Designing a nanobody against a response regulator from Algoriphagus marincola

A phenylalanine on one of the target's helices is the landmark of this site, with a histidine, leucines and a second phenylalanine nearby. The target is a two-component signal transduction system response regulator from Algoriphagus marincola, possibly a single domain of it, and the binder is a 123-residue nanobody, numbered sequentially along its chain.

Target sequence: MTEKQIHTVVVDDDKHYLFLHEFLIKKSNLCQDPVSLISGELAKDYLKKNYQTDQQFLIFLDIYMPNLDGWAVLDFIESSFKTLNIKVILVSSSVNKDDKAKSKEYASVIDYVEKPLLMSHLKDLQKQLF

Starting design: QVQLVESGGGLVQAGGSLRLSCAASGATSNMLMMTWFRQAPGKEREFVAAVIVESGRTTYLPSVKGRFTISRDNAKNTVYLQMSSLKPEDTAVYYCGGIVAGPGNPGGFYTYWGQGTQVTVSS

In silico complex, binder last:
């Protein structure tokens, strides 16, 4: 079976979570070659360079990062790309109701979860998107 | 429960080499990743290197890539950090960390830390 590729991106300034989440995404079979980015600015640059309307993007986006945080990356996504082919899962060290409510204001956000990502959630997500 | 014990720290001249060891004992069968962090006085803890137990894949802090090598001895449940071309800015307490999968696939994670070993690089 030819695999349809969802371009999966992991964005986190914390390198050990970035590395762990990359491993778990591969192990869950969600994506064989996820892109790992250490900053919000790199995420913005990646999307500017690689976004195409005929491709699907799934982004695991850390909220609290220095300089360009996850909210700023979301603002960029929603102002720059008007299609629904970008889906974002927000991740945070600590879940709270204010951030959960704010996350619902973004059309591209499909979930808000505490890190580290869980294999069961990644497998469920794979079934939902395919 | 997992216990992590670091060793191999010490005083070394700039340009020199040092090898740190971290021995893991206890309930290590579900160890997913072993890590090295460091903390210099007055600074926040900084990630240095990690190895995925299953695959052996490694990653490094950019400033140490090419100078430090993380490796693992599966038989001894020990991870090493070989440090070469040491610089005064590498001076820190080095901590070993381990991430162990919880019950259920995948349930959650337990994080364990060692007590640290001091590395001092003199100019």
């Amino acid at each position: 079976m030819t695999e349809k590729q969802i371009h999966t991106v992991v964005v986190d300034d914390d390198k050990h979570y970035l590395f762990l989440h990359e491993f778990l995404i591969k192990k869950s079979n969600l994506c064989q070659d996820p892109v790992s980015l250490i900053s919000g600015e790199l995420a913005k640059d990646y999307l500017k360079k690689n976004y195409q309307t005929d491709q699907q993007f799934l982004i695991f986006l850390d909220i609290y990062m220095p300089n360009l945080d996850g909210w700023a990356v979301l603002d960029f996504i929603e102002s720059s790309f008007k299609t629904l082919n970008i889906k974002v899962i927000l991740v945070s060290s600590s879940v709270n109701k204010d951030d959960k409510a704010k996350s619902k204001e973004y059309a591209s956000v499909i979930d808000y979860v505490e890190k580290p990502l869980l294999m069961s959630h990644l497998k469920d997500l794979q079934k939902q998107l395919f | 429960q997992v216990q992590l014990v670091e060793s191999g720290g010490g005083l070394v001249q700039a340009g020199g080499s040092l090898r740190l060891s971290c021995a893991a004992s206890g309930a290590t069968s579900n160890m997913l990743m072993m890590t090295w962090f460091r903390q210099a006085p007055g600074k926040e803890r900084e990630f240095v290197a990690a190895v995925i137990v299953e695959s052996g894949r490694t990653t490094y802090l950019p400033s140490v890539k090419g100078r430090f090598t993380i490796s693992r001895d599966n038989a001894k449940n020990t991870v090493y950090l070989q440090m070469s071309s040491l610089k005064p800015e590498d001076t820190a307490v080095y901590y070993c960390g381990g991430i162990v999968a919880g019950p259920g696939n995948p349930g959650g994670f337990y994080t364990y830390w060692g007590q640290g070993t001091q590395v001092t690089v003199s100019s």

All structures and binding outcomes here are computed, and none is measured. At the start, the binder's M33, A50, I52, R57 and T59 surround the target's F19, and framework residues F37 and F47 lie against the target's H16. Binder E54 and R57 form salt bridges with target K27 and E22, while CDR3 reaches target L24, P116 and S120. Each design mutates the best design so far.

The predicted effect of M33→Q + R57→H on binding is negative. M33, in CDR1, lies against the target's H16, F19 and L20, and glutamine brings a polar amide to this largely hydrophobic patch. Histidine in CDR2 is shorter than R57 and mostly uncharged, so it is unlikely to keep the salt bridge to target E22. The mutant has no reliable placement, and either mutation could be responsible.

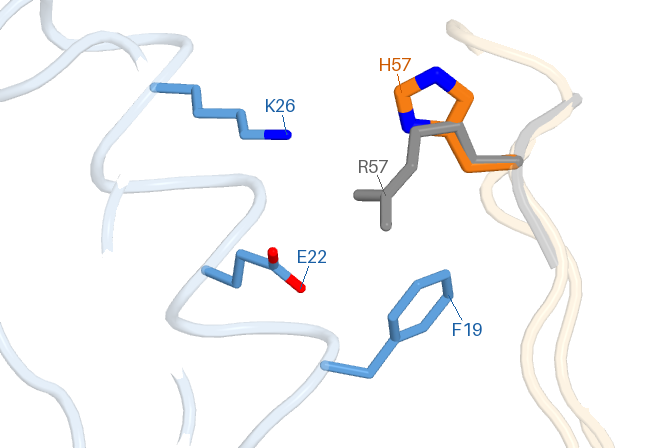
R57→H, laid onto the earlier design's pose near target F19, E22 and K26, with the old side chain gray, the new one orange and target residues blue. These views use one predicted model apiece and draw its polar contacts as dashes; only those that persist from model to model count as bonds in the text.

The M33→Q + I99→Y mutant is expected to bind less avidly than the starting design. I99, in CDR3, only grazes the target's H16 and L20, and tyrosine adds a bulky ring there. The binding mode is again uncertain. Two setbacks sharing Q33 suggest that methionine suits this patch better, though neither isolates it.

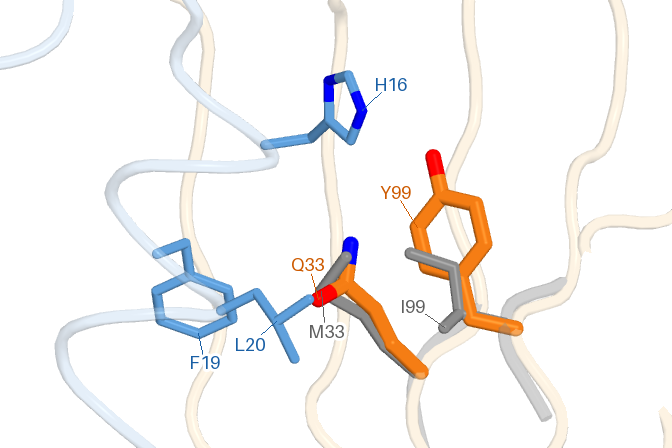
M33→Q + I99→Y, laid onto the earlier design's pose beside target H16, F19 and L20.

For I52→V + N105→D, the model predicts impaired binding. I52, in CDR2, rests against both F19 and F23 of the target, and valine offers those rings less surface. N105, in CDR3, just reaches target S120, and aspartate adds a charge there. With no dependable pose, the two effects cannot be separated, and the starting design stands.

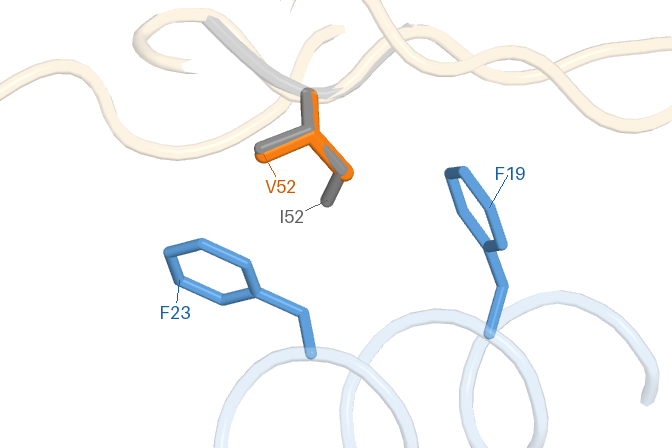
I52→V, laid onto the earlier design's pose beside target F19 and F23.

The G107→D + F109→Y variant, built from the starting design, is predicted to be the stronger binder. In CDR3, G107 hardly reaches the target's L118, whereas D107 lies against L118 and S120 and hydrogen bonds to S120 and to the backbone of M119 and S120. A carboxylate is well suited to backbone amides near the start of a helix. The ring at binder position 109 keeps target P116 and exchanges L24 for L118. Both mutations are carried forward.

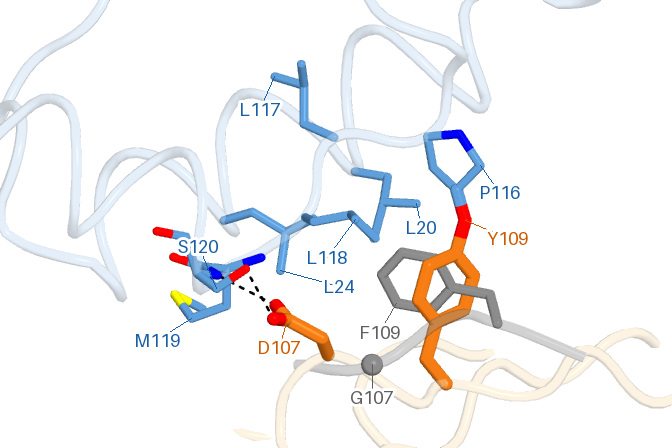
G107→D + F109→Y among target L24, P116, L117, L118, M119 and S120.

The binder with M33→L + R57→S is expected to bind far less avidly than the best design so far. Leucine remains hydrophobic, but its branched shape may fit the target's H16, F19 and L20 less well than flexible methionine. Serine cannot reproduce the arginine's salt bridge to target E22. No clear binding mode emerges to distinguish these explanations.

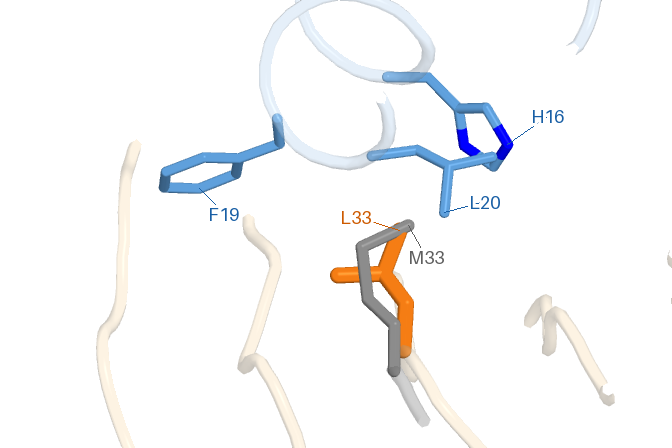
M33→L beside target H16, F19 and L20.

By prediction, D107→P makes the binder bind worse. Proline only brushes the target's L118, and the hydrogen bonds to M119 and S120 disappear. A new contact between binder I52 and target L20 does not compensate. Because this mutation stands alone, it supports a real contribution from the aspartate, although proline may also constrain the loop.

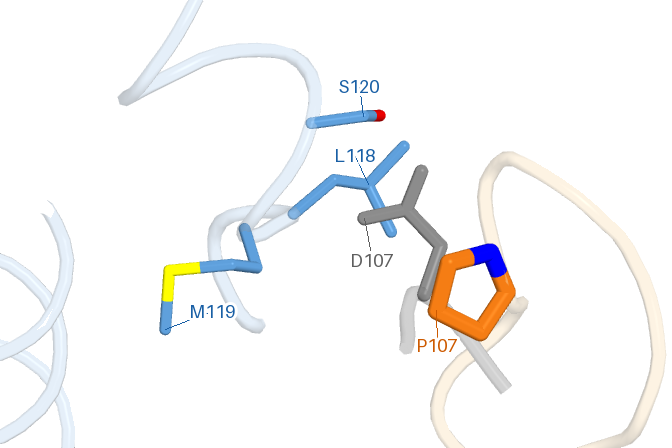
D107→P beside target L118, M119 and S120.

The computed effect of I52→L + R57→S on binding is strongly negative. Leucine moves the branch point of the side chain that meets the target's F19 and F23, while serine again removes the charge facing E22. The model cannot place this mutant with confidence, so the responsibility remains unassigned.

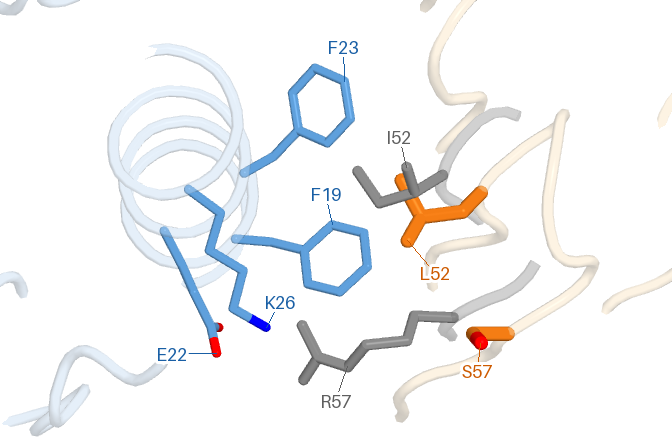
I52→L + R57→S near target F19, E22, F23 and K26.

The I52→N + P106→V mutant is predicted to bind much less avidly than the best design so far. Asparagine sets a polar group against the target's two phenylalanines, and valine removes a CDR3 proline that lightly touches target M119. The pose is unresolved. Valine, leucine and asparagine at binder position 52 have each accompanied a loss, hinting that the shape of isoleucine matters, though each came with a second mutation.

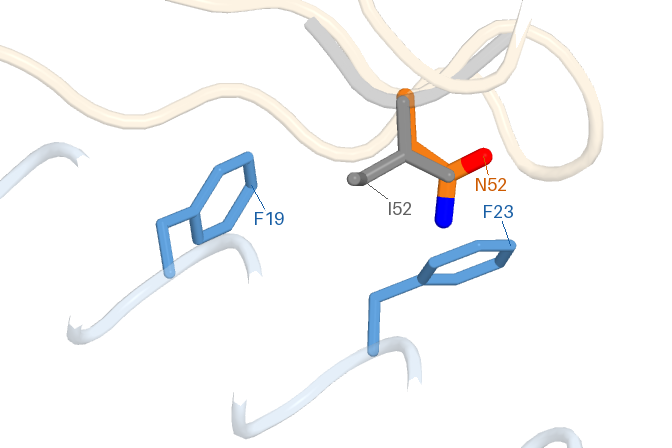
I52→N, laid onto the earlier design's pose beside target F19 and F23.

For R57→V + Y109→W, the model indicates severely impaired binding. Valine gives up the charge facing the target's E22, and tryptophan puts a larger ring where Y109 meets target P116 and L118. Crowding is plausible, but there is no trustworthy structure in which to check it.

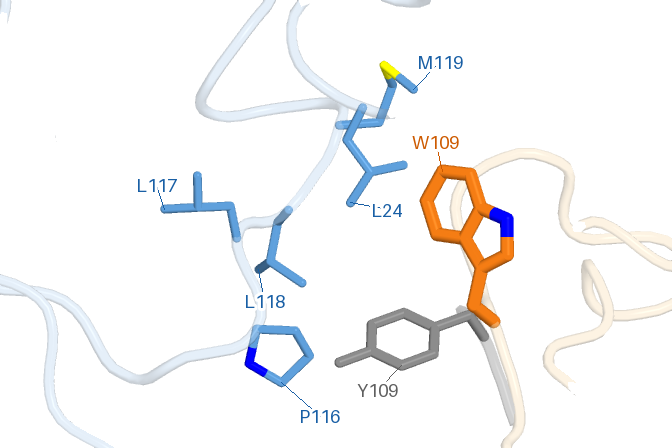
Y109→W, laid onto the earlier design's pose near target P116, L117, L118 and M119.

The L32→I + R57→S variant is computed to be a stronger binder than the best design so far. L32, in CDR1, has no steady contact, whereas I32 settles against the target's F23. S57 only skims target F19 and loses the salt bridge to E22, but it also removes a positive charge from beside target K26. That salt bridge is therefore dispensable here, and the earlier losses with S57 may owe more to the accompanying mutations at 33 and 52. Both mutations are kept.

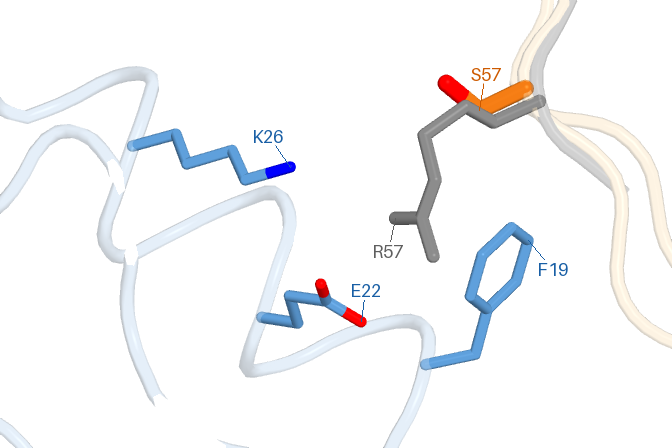
R57→S near target F19, E22 and K26.

The binder with S55→N + V100→A is expected to bind more avidly than the best design so far. In CDR2, S55 has no steady contact, while N55 just reaches the target's F23. Neither valine nor alanine at CDR3 position 100 steadily touches the target, yet binder Y109 gains a hydrogen bond to the backbone of target L117. A small adjustment of CDR3 could explain this, although neither mutation is isolated. The pair is carried forward.

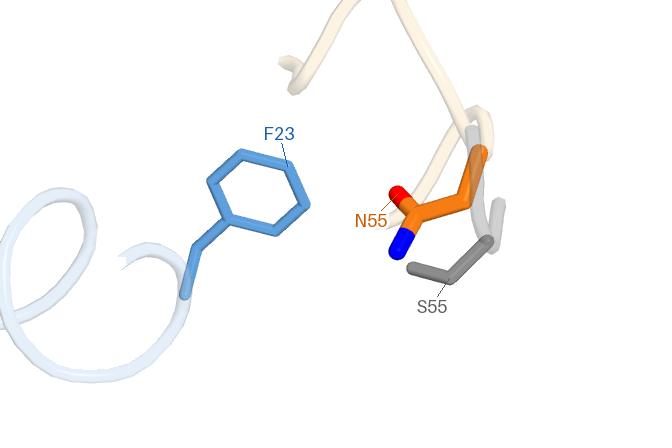
S55→N beside target F23.

According to the model, N55→S + D107→G makes the binder bind far worse. These reversions remove the light contact with the target's F23 and the aspartate's hydrogen bond to target S120, and the pose becomes uncertain. The result agrees with the proline substitution in pointing to D107, though N55 may contribute too.

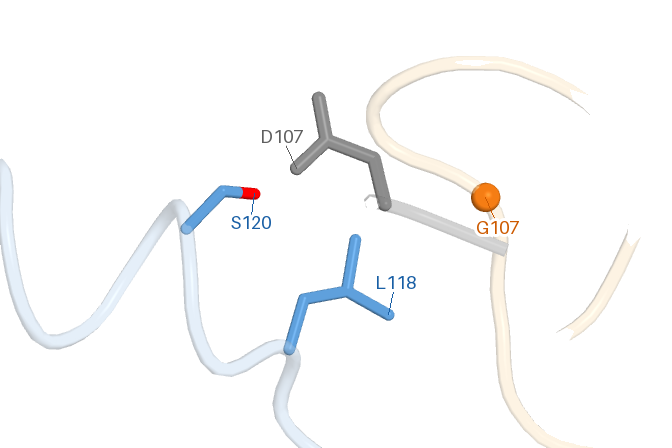
D107→G beside target L118 and S120.

The predicted effect of E54→F + S57→R on binding is sharply negative. E54, in CDR2, lies along the target's F23 and forms a salt bridge with K27, which phenylalanine cannot do. Arginine also returns a positive charge to the vicinity of target K26. No placement is reliable, but together the mutations plausibly leave CDR2 poorly matched to these lysines.

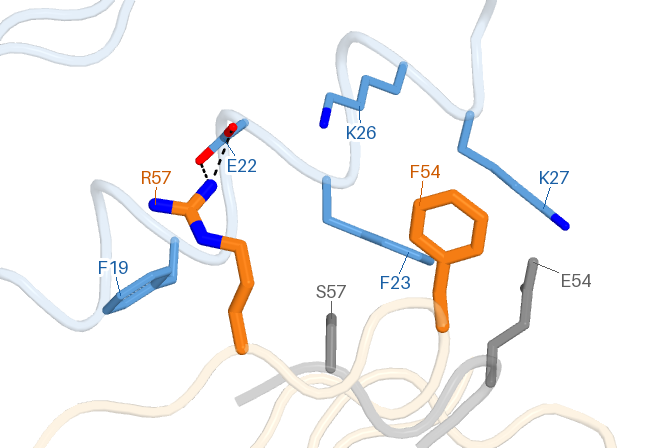
E54→F + S57→R near target F19, E22, F23, K26 and K27.

The T59→V mutant is expected to bind far less avidly than the best design so far. In that design, T59 of CDR2 contacts the target's K15 and F19 and hydrogen bonds to K15. Valine has nearly the same shape but a methyl in place of the hydroxyl. Losing that polar group is the likely cause, although the mutant yields no firm pose to confirm it.

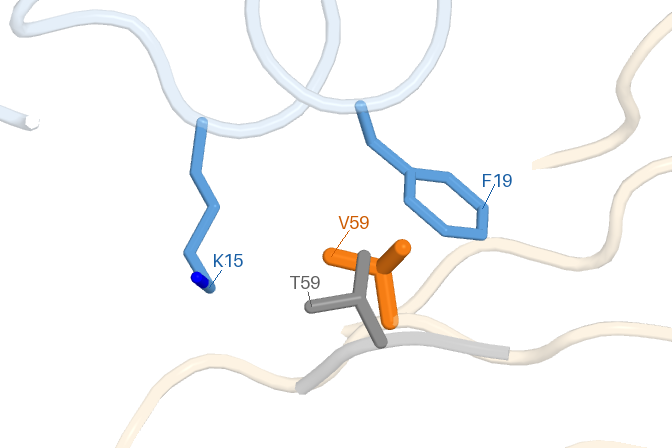
T59→V, laid onto the earlier design's pose beside target K15 and F19.

For N55→R, the model predicts greatly impaired binding. The asparagine only grazes the target's F23, so lost contact explains little, and the mutant's own position is uncertain. A long, positive side chain may crowd this edge of the site or be repelled by the nearby target K26.

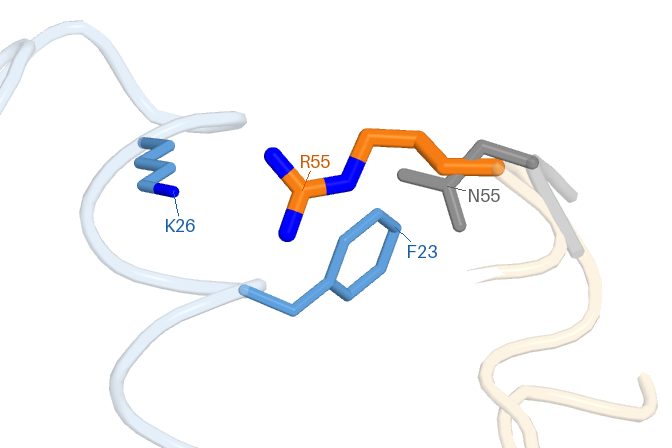
N55→R, laid onto the earlier design's pose near target F23 and K26.

The I99→L variant is predicted to be a stronger binder than the best design so far. Both side chains rest against the target's L20. Elsewhere, binder S57 sits more firmly against target F19, and binder M33 loses its contact with target H16. Leucine may let the surfaces settle together better, though the contacts do not clearly explain the gain. L99 is retained.

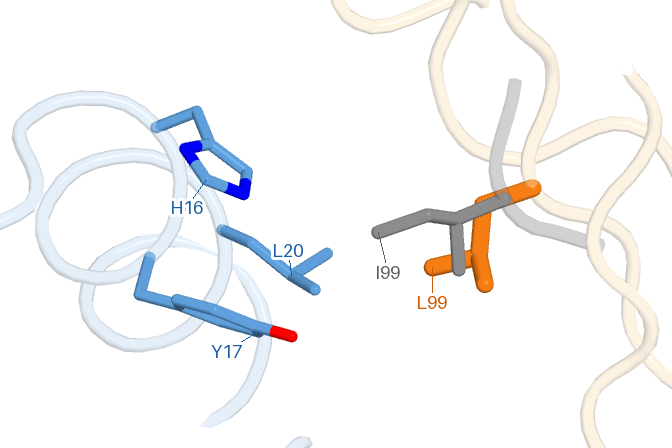
I99→L beside target H16, Y17 and L20.

The binder with D107→H is expected to bind much less avidly than the best design so far. D107 hydrogen bonds to the target's S120, and histidine replaces its compact carboxylate with a larger, mostly neutral ring. The model finds no convincing pose. Taken with proline and glycine, this suggests that the position needs a small, negatively charged hydrogen bond acceptor.

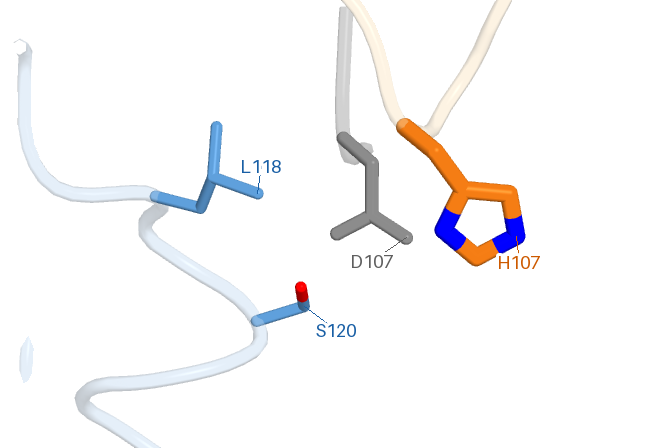
D107→H, laid onto the earlier design's pose beside target L118 and S120.

Applied to the design carrying L99, N55→R is predicted to make binding far worse. The light contact between N55 and the target's F23 again gives way to an uncertain binding mode. The recurrence fits the idea that this edge tolerates added bulk or positive charge poorly.

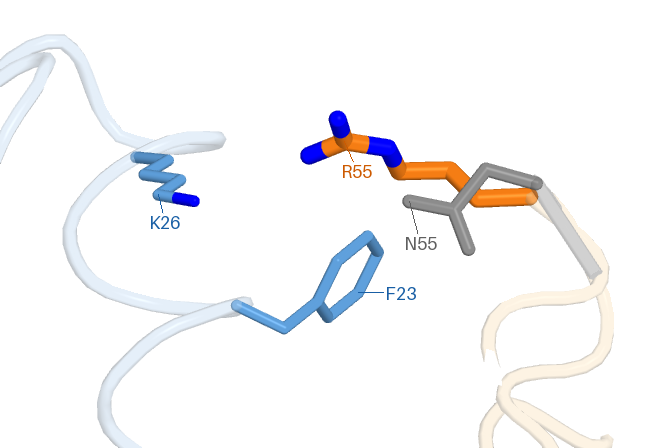
N55→R, laid onto the earlier design's pose with target F23 and K26 drawn.

The best design overall carries L32→I + S55→N + R57→S + I99→L + V100→A + G107→D + F109→Y. It is predicted to bind far better than the starting design, and its modelled interface is confident.

Final design: QVQLVESGGGLVQAGGSLRLSCAASGATSNMIMMTWFRQAPGKEREFVAAVIVENGSTTYLPSVKGRFTISRDNAKNTVYLQMSSLKPEDTAVYYCGGLAAGPGNPDGYYTYWGQGTQVTVSS

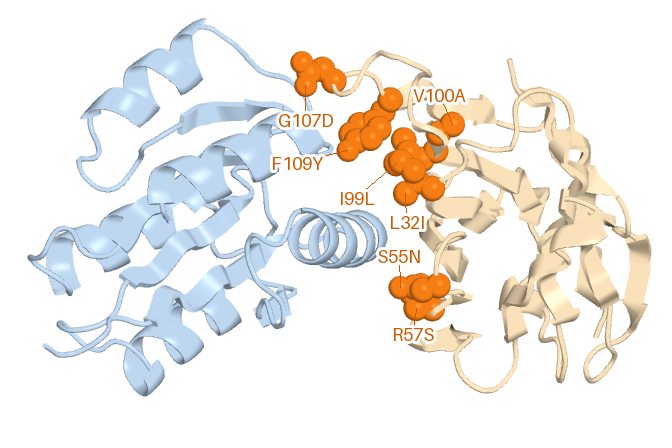
The whole final complex, with the target pale blue, the binder pale orange and side chains that differ from the start as orange spheres.

The predictions favor a binder that covers the target's F19, L20 and F23 with closely fitting, largely aliphatic side chains: I32, M33, A50, I52 and L99. Framework F37 and F47 cover target H16 throughout, although neither is varied. Around this core, the favored binder has small polar residues at 55 and 57, threonine at 59 near target K15, and glutamate at 54 to pair with target K27. In CDR3, it uses aspartate at 107 to hydrogen bond with target S120, and tyrosine at 109 to cover P116 and L118 and bond to the backbone of L117.

The clearest predicted penalties, each from a single mutation, come from arginine at 55, valine at 59, and proline or histidine at 107. Paired mutations argue more tentatively against replacing M33, I52 or E54, or enlarging 99 or 109 to tyrosine or tryptophan, respectively.